The target was a response regulator receiver protein from Geobacteraceae: MARILLIDDDPQVRTVLKGFLQIGGHRVIEAENGRQGQRRLLDEQVDLVITDIVMPESDGFEVIMSSARKDSSLKIIAITGGSPNLTQQTLLTIAQRMPVSKVLAKPVTCEVLLTAVQDALAATAPQQLL

The starting binder was a nanobody, numbered sequentially along its chain: EVQLLESGGGEVQPGGSLRLSCAASGFTISNKMMSWYRQAPGKQREWVSVISTGGYTFYAESVKGRFTISRDNAKNTLYLQMSSLRAEDTAVYYCAKIGFRPYDSSDNYWGQGTLVTVKP

Predicted complex (target, then binder):
């Protein structure tokens, strides 16, 4: 099971996604914004980052680029619902060209999220047998 | 009171250059996602470019390599440097503040637009 940093500024969405990840048996470290998320990465051992893209103060692009620069082995999943002035489709297109394992569209179901997590951790990761 | 005021549009020959400006008031652009859009006559508004809160830039494929988004935080102004202009770049260009609440249109702001005409 993995240590997952979950970054989302919406407390209701963050609570739902945390619950999904806990169903998958993962330990969740929460952050309300990208700045707090980057601080968690300095203080904690993290296997996977899950980040929203459109956030105040420090957006998910900042999280993705700084995290990948710091640790190229770190797995990153981006999620997005878009905004009226920057559509979900545009954000998905941009994020697919970034150093991420997967890009997910909100709303995210438990099955979709846990499958993406499993796939991201299994990519260039050590064998997980048992 | 939030305002976005575009300027710098005009007529230009193919292959020419223009710099668009978007002066912001009522908020600070330095910690916001800011974007340029354009709308050609009879077409839907299309995304051109975005700058992230931390200064990473992204472009629509049709303008990549020709346009550069930037901002001057001291002047609270967003820029779009356009070069190698083509007839298909003719449009009204809009500056936009990207809102973080998808259900609250009051957090999203548009300018009035500035017309760019690339002469045949």
């Amino acid at each position: 099971m993995a240590r997952i940093l979950l970054i989302d500024d919406d407390p209701q969405v963050r609570t739902v996604l945390k619950g999904f990840l806990q169903i998958g048996g993962h330990r969740v470290i929460e952050a309300e914004n990208g700045r707090q998320g980057q601080r968690r990465l300095l203080d904690e051992q993290v296997d996977l980052v899950i980040t929203d893209i459109v956030m105040p103060e420090s957006d998910g692009f900042e999280v993705i680029m700084s995290s990948a620069r710091k640790d190229s082995s770190l797995k990153i999943i981006a999620i997005t619902g878009g905004s009226p002035n920057l559509t979900q489709q545009t954000l998905l297109t941009i994020a697919q060209r970034m150093p991420v394992s997967k890009v997910l569209a909100k709303p995210v179901t438990c099955e979709v999220l846990l499958t993406a997590v499993q796939d991201a951790l299994a990519a260039t990761a050590p064998q997980q047998l048992l | 009171e939030v305002q976005l005021l575009e300027s710098g549009g005009g007529e230009v020959q193919p292959g020419g250059s223009l710099r668009l400006s978007c002066a912001a008031s009522g908020f600070t652009i330095s910690n916001k996602m800011m974007s340029w859009y354009r709308q050609a006559p009879g077409k839907q508004r299309e995304w051109v470019s975005v700058i992230s809160t931390g200064g990473y830039t992204f472009y629509a494929e049709s303008v990549k390599g020709r346009f550069t988004i930037s901002r001057d935080n001291a002047k609270n102004t967003l820029y779009l440097q356009m070069s190698s202009l083509r007839a298909e770049d003719t449009a009204v260009y809009y500056c936009a503040k990207i809102g973080f609440r998808p259900y609250d249109s009051s957090d999203n702001y548009w300018g009035q637009g500035t017309l760019v005409t690339v002469k045949p």

All structures, and all judgments of whether a change raised, lowered or preserved binding, were computed rather than measured.

The first step changed phenylalanine 58 to tyrosine in the binder's CDR2, giving a weaker predicted binder. Phe58 had rested against target Phe61, Ile94 and Met98. The variant could not be placed reliably, but a hydroxyl may suit this hydrophobic patch poorly.

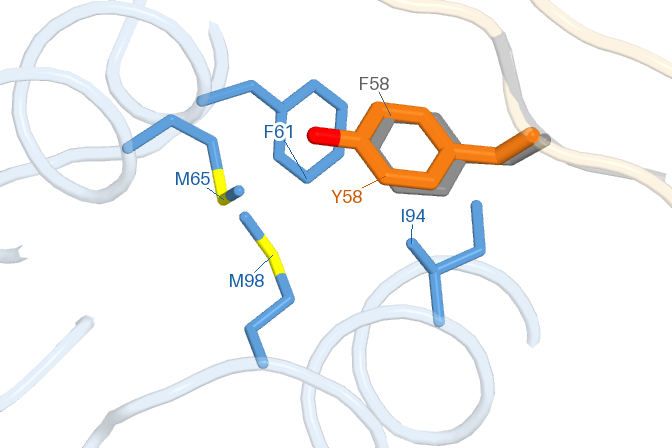
Phenylalanine 58 (gray) to tyrosine (orange), with target Phe61, Met65, Ile94 and Met98 (blue). Throughout, dashed lines are the polar contacts of just the one model drawn; the text goes by what most predictions agree on, which may be fewer bonds.

With threonine 53 to valine in CDR2 and isoleucine 98 to asparagine in CDR3, the nanobody was expected to bind far less avidly than the start. Thr53 had hydrogen-bonded to target Asp59, and Ile98 had lain against target Asn85 and Leu86. Valine lacks a hydroxyl and asparagine is polar, so either could have hurt; no dependable model emerged.

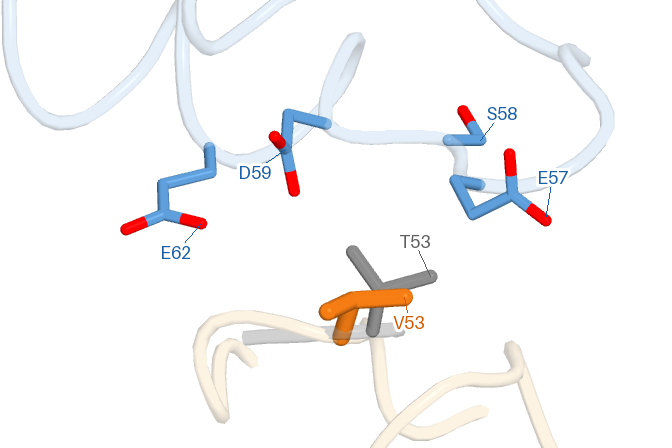
Threonine 53 to valine, with target Glu57, Ser58, Asp59 and Glu62.

For predicted binding, changing asparagine 108 to serine in CDR3 was highly beneficial, and it was carried forward. Asn108 had pressed against target Pro84 and Asn85, which serine only grazed. Binder Tyr37 lost its packing with Asn85, but binder Gly99 gained a backbone hydrogen bond to that residue and binder Ser105 met Pro84. The smaller side chain perhaps let CDR3 settle against this target loop.

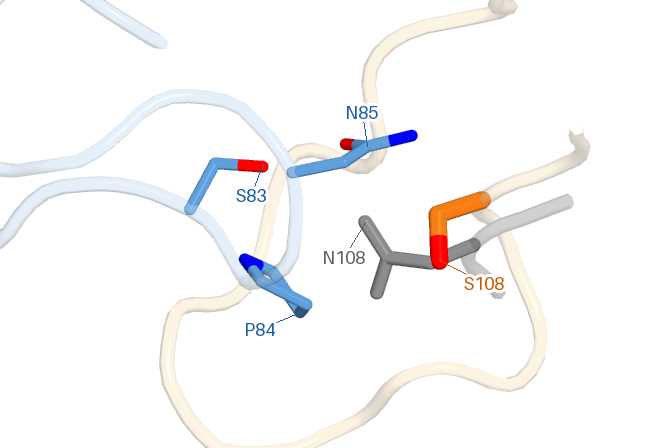
Asparagine 108 to serine, with target Ser83, Pro84 and Asn85.

In the serine 52 to tyrosine variant, the computed interaction was greatly weakened relative to the best design so far. Ser52, in CDR2, had sat against target Phe61. The variant's placement was uncertain, but there was probably no room for a ring.

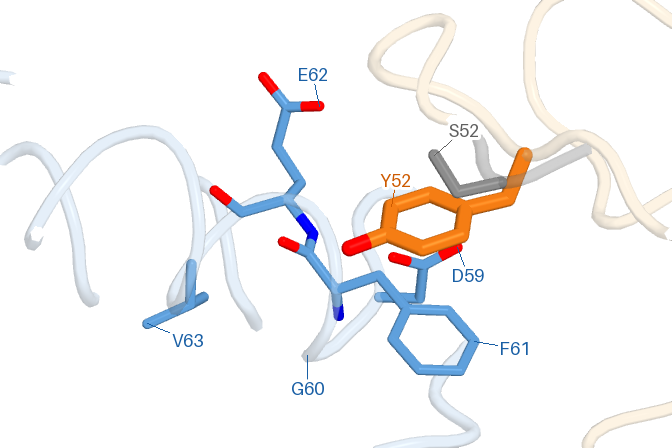
Serine 52 to tyrosine, laid onto the earlier design's pose, with target Asp59, Phe61 and Glu62.

Changing threonine 53 to asparagine and lysine 97 to serine in the best design so far gave a weaker predicted binder. Asn53 kept a backbone hydrogen bond to target Asp59 and bonded to the backbone of target Glu57, but lacked threonine's packing and other bonds to Asp59. In CDR3, Ser97 retained the backbone bond to target Asn85. This suggested position 53 as the cause, without isolating it.

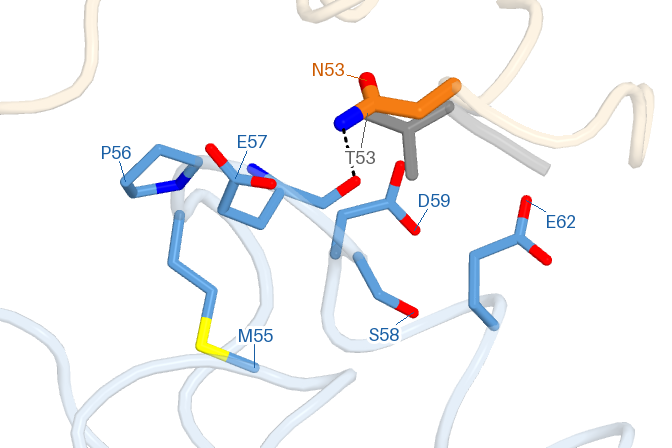
Threonine 53 to asparagine, with target Glu57, Ser58 and Asp59.

With tyrosine 56 to arginine and phenylalanine 58 to arginine, the nanobody was predicted to bind far less avidly. These CDR2 rings had covered target Glu62 and Met65, and Phe61, Ile94 and Met98, respectively. No reliable complex was obtained, though two charges plausibly suited this largely nonpolar surface badly.

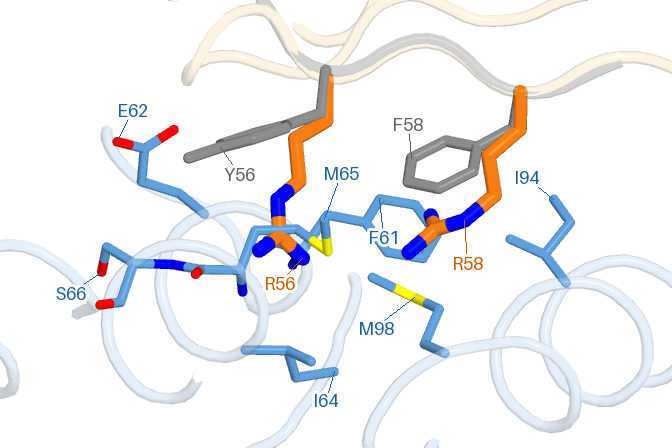
Tyrosine 56 and phenylalanine 58 to arginine, laid onto the earlier design's pose, with target Phe61, Glu62, Met65, Ile94 and Met98.

For modelled binding, serine 52 to methionine was very harmful. Methionine reached target Asp59 as well as Phe61, but binder Met33 lost contact with Phe61, and binder Asn31 lost its hydrogen bond to target Glu57. As with tyrosine, bulk here seemed to crowd the interface.

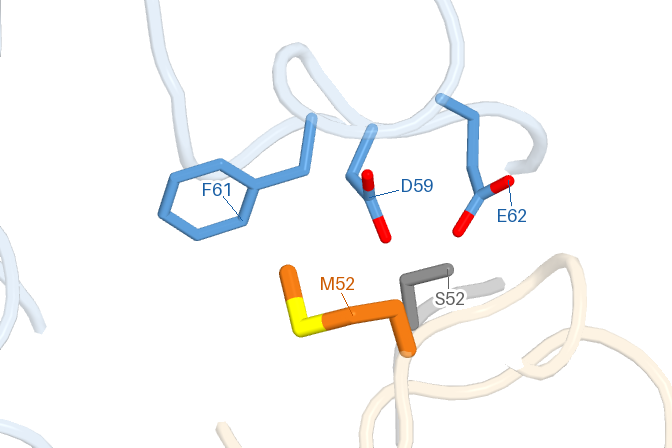
Serine 52 to methionine, with target Asp59, Phe61 and Glu62.

In the variant combining serine 105 to aspartate and serine 108 to phenylalanine, both in CDR3, the predicted interaction was weakened. Asp105 gave up serine's contact with target Pro84, while Phe108 leaned on target Pro84 and Asn85. Either the lost contact or renewed bulk at 108 could have been responsible.

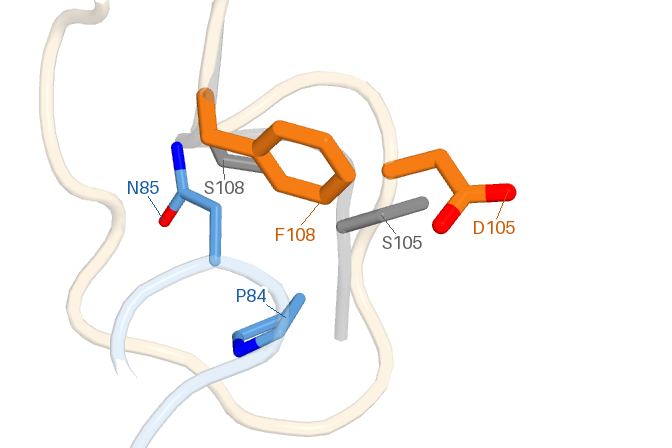
Serine 105 to aspartate and serine 108 to phenylalanine, with target Pro84 and Asn85.

The next step changed proline 102 to arginine in CDR3, giving a stronger predicted binder that became the best design so far. Both residues touched target Gly81, and binder Trp47 lost contact with target Leu86, so the contacts did not explain the gain.

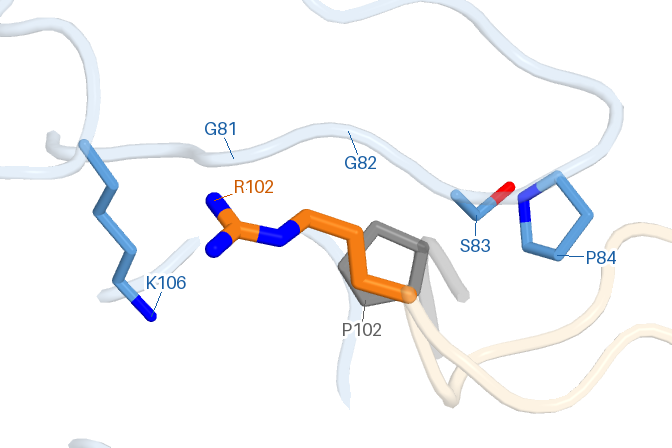
Proline 102 to arginine, with target Gly81, Gly82, Ser83 and Pro84.

With asparagine 31 to aspartate in CDR1 and phenylalanine 58 to tyrosine, the nanobody was expected to bind less avidly. Position 31 lost its faint contact with target Glu57, and binder Thr53 also let go of that residue. Tyr58 kept phenylalanine's hydrophobic partners. Repulsion between the acids or a poorly accommodated hydroxyl may have contributed.

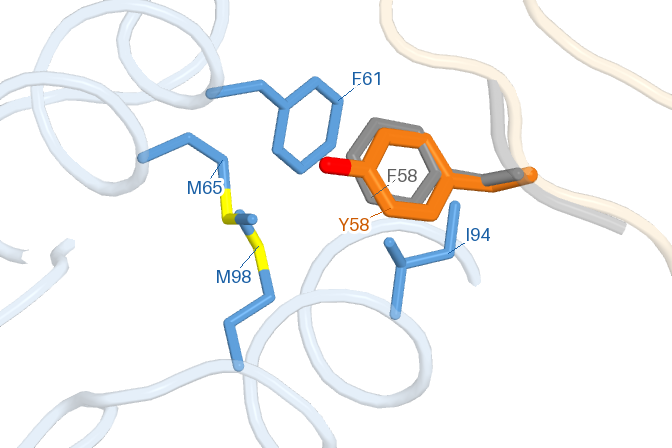
Phenylalanine 58 to tyrosine, with target Phe61, Met65, Ile94 and Met98.

For computed binding, changing isoleucine 98 to histidine with phenylalanine 100 to tyrosine in CDR3 was harmful. His98 added hydrogen bonds to target Asn85, but binder Gly99 lost its bond to that residue and binder Ser108 its packing there. Tyr100, like phenylalanine, lay against target Val54, Met55 and Pro56. The new bonds apparently did not repay the cost of the pair.

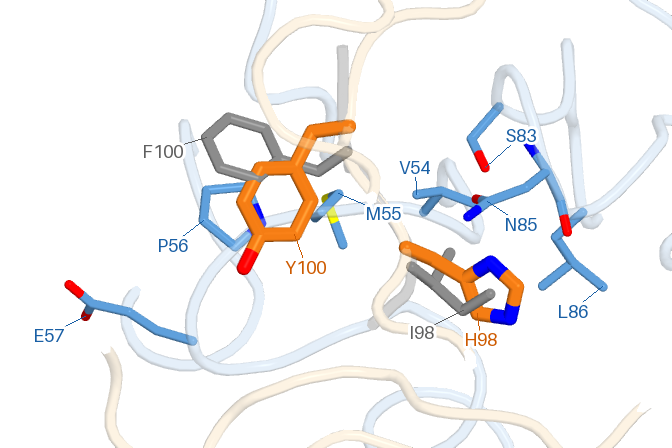
Isoleucine 98 to histidine and phenylalanine 100 to tyrosine, with target Val54, Met55, Pro56, Asn85 and Leu86.

In the serine 105 to threonine variant, the predicted interaction was essentially preserved. Both small hydroxyl-bearing residues touched target Pro84, and serine was retained.

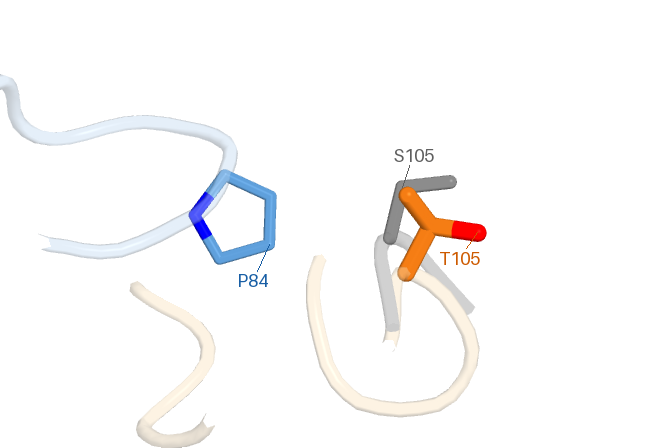
Serine 105 to threonine, with target Pro84.

Changing isoleucine 98 to asparagine alone gave a far weaker predicted binder. Asparagine still met target Asn85 and Leu86, and other binder residues gained contacts with Leu86, but binder Lys97 and Ser108 lost theirs with Asn85. A hydrophobic side chain at 98 probably helped seat this target loop.

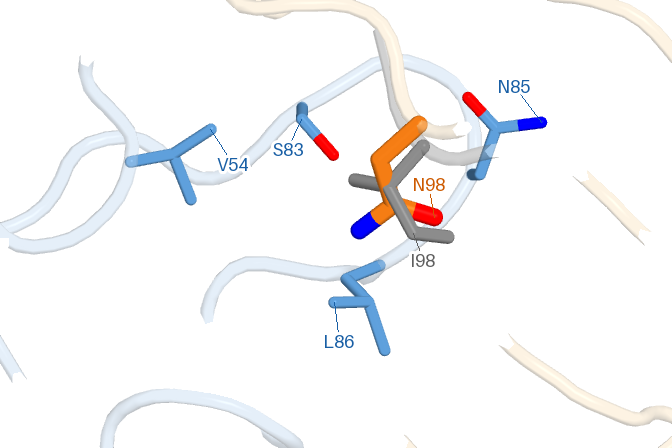
Isoleucine 98 to asparagine, with target Val54, Ser83, Asn85 and Leu86.

With asparagine 31 to glycine, the nanobody was expected to bind about as before, and the change was not kept. Asn31's glancing contact with target Glu57 disappeared, as did the contacts of binder Thr53 with it, suggesting that Glu57 mattered little.

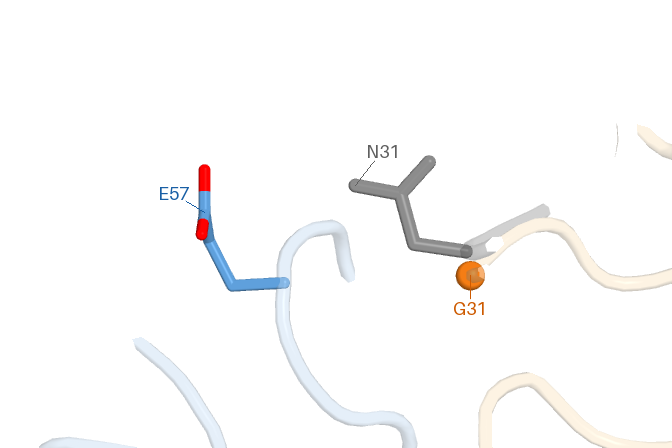
Asparagine 31 to glycine, with target Glu57.

For predicted binding, glycine 54 to asparagine in CDR2 together with arginine 102 to tyrosine was harmful. Asn54 touched target Glu62 but lost glycine's backbone hydrogen bond to it, while position 102 shifted from target Gly81 to Ser83. New hydrogen bonds from binder Arg101 and Tyr103 to target Asp9 and Asp10 evidently did not compensate, and neither change could be singled out.

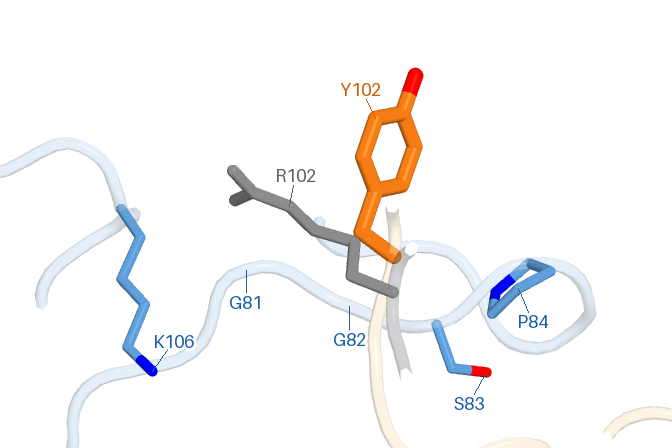
Arginine 102 to tyrosine, with target Gly81, Gly82, Ser83 and Pro84.

In the arginine 102 to asparagine variant, the modelled interaction was weakened. Asparagine lay against target Gly82 and Ser83 instead of Gly81. Since proline had also reached Gly81, arginine's advantage may have involved its length or charge beyond that contact.

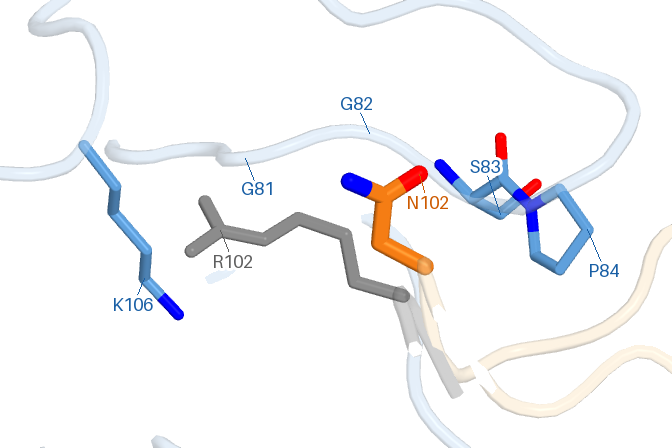
Arginine 102 to asparagine, with target Gly81, Gly82, Ser83 and Pro84.

Changing glycine 55 to serine in CDR2 and arginine 101 to lysine in CDR3 gave a stronger predicted binder, and both were kept. Where glycine had only brushed target Glu62, Ser55 made a backbone hydrogen bond. Binder Ser52 also gained contact with Glu62, while binder Thr53 released target Glu57. Lys101, like arginine, scarcely reached target Pro84. A better fit around Glu62 was a plausible cause, although neither change was tested alone.

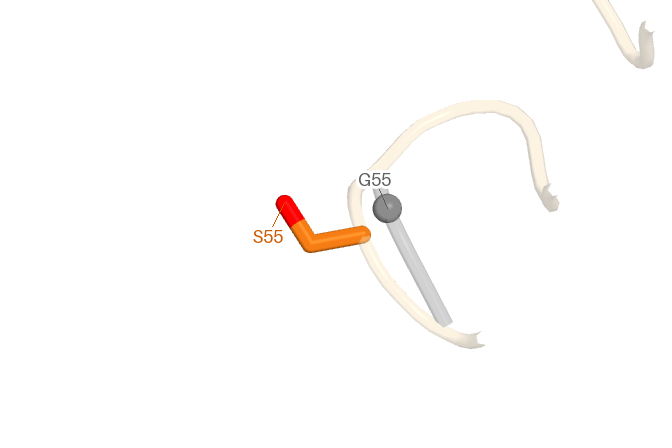
Glycine 55 to serine, with no target residue close enough to be drawn.

The best design overall, predicted to bind far more strongly than the start, carried glycine 55 to serine, arginine 101 to lysine, proline 102 to arginine and asparagine 108 to serine: EVQLLESGGGEVQPGGSLRLSCAASGFTISNKMMSWYRQAPGKQREWVSVISTGSYTFYAESVKGRFTISRDNAKNTLYLQMSSLRAEDTAVYYCAKIGFKRYDSSDSYWGQGTLVTVKP

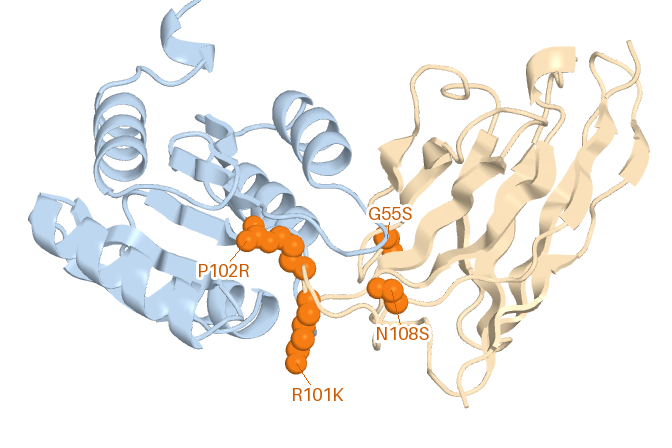
The whole final complex, with the target pale blue, the binder pale orange and side chains differing from the start as orange spheres.

Against this target, the predictions favored nonpolar binder side chains at three sites: Phe58 on the target's helical patch of Phe61, Ile94 and Met98, Ile98 beside target Asn85 and Leu86, and, less certainly, Phe100 on target Val54, Met55 and Pro56. Hydrogen bonds complemented them, from binder Thr53 to target Asp59, from binder Ser52, Gly54 and Ser55 to target Glu62, from binder Tyr56 to target Arg69, and from binder Tyr37, Lys97, Gly99 and Ser108 to target Asn85.

In the binder, the predictions also favored a small serine at 52 and 108 and arginine at 102, while tolerating glycine at 31 and threonine at 105. They disfavored bulk at 52, a hydroxyl on the ring at 58 and polar asparagine at 98. On the evidence of paired changes only, they also disfavored replacing Thr53 or Gly54, a large ring at 108, and arginines at 56 and 58.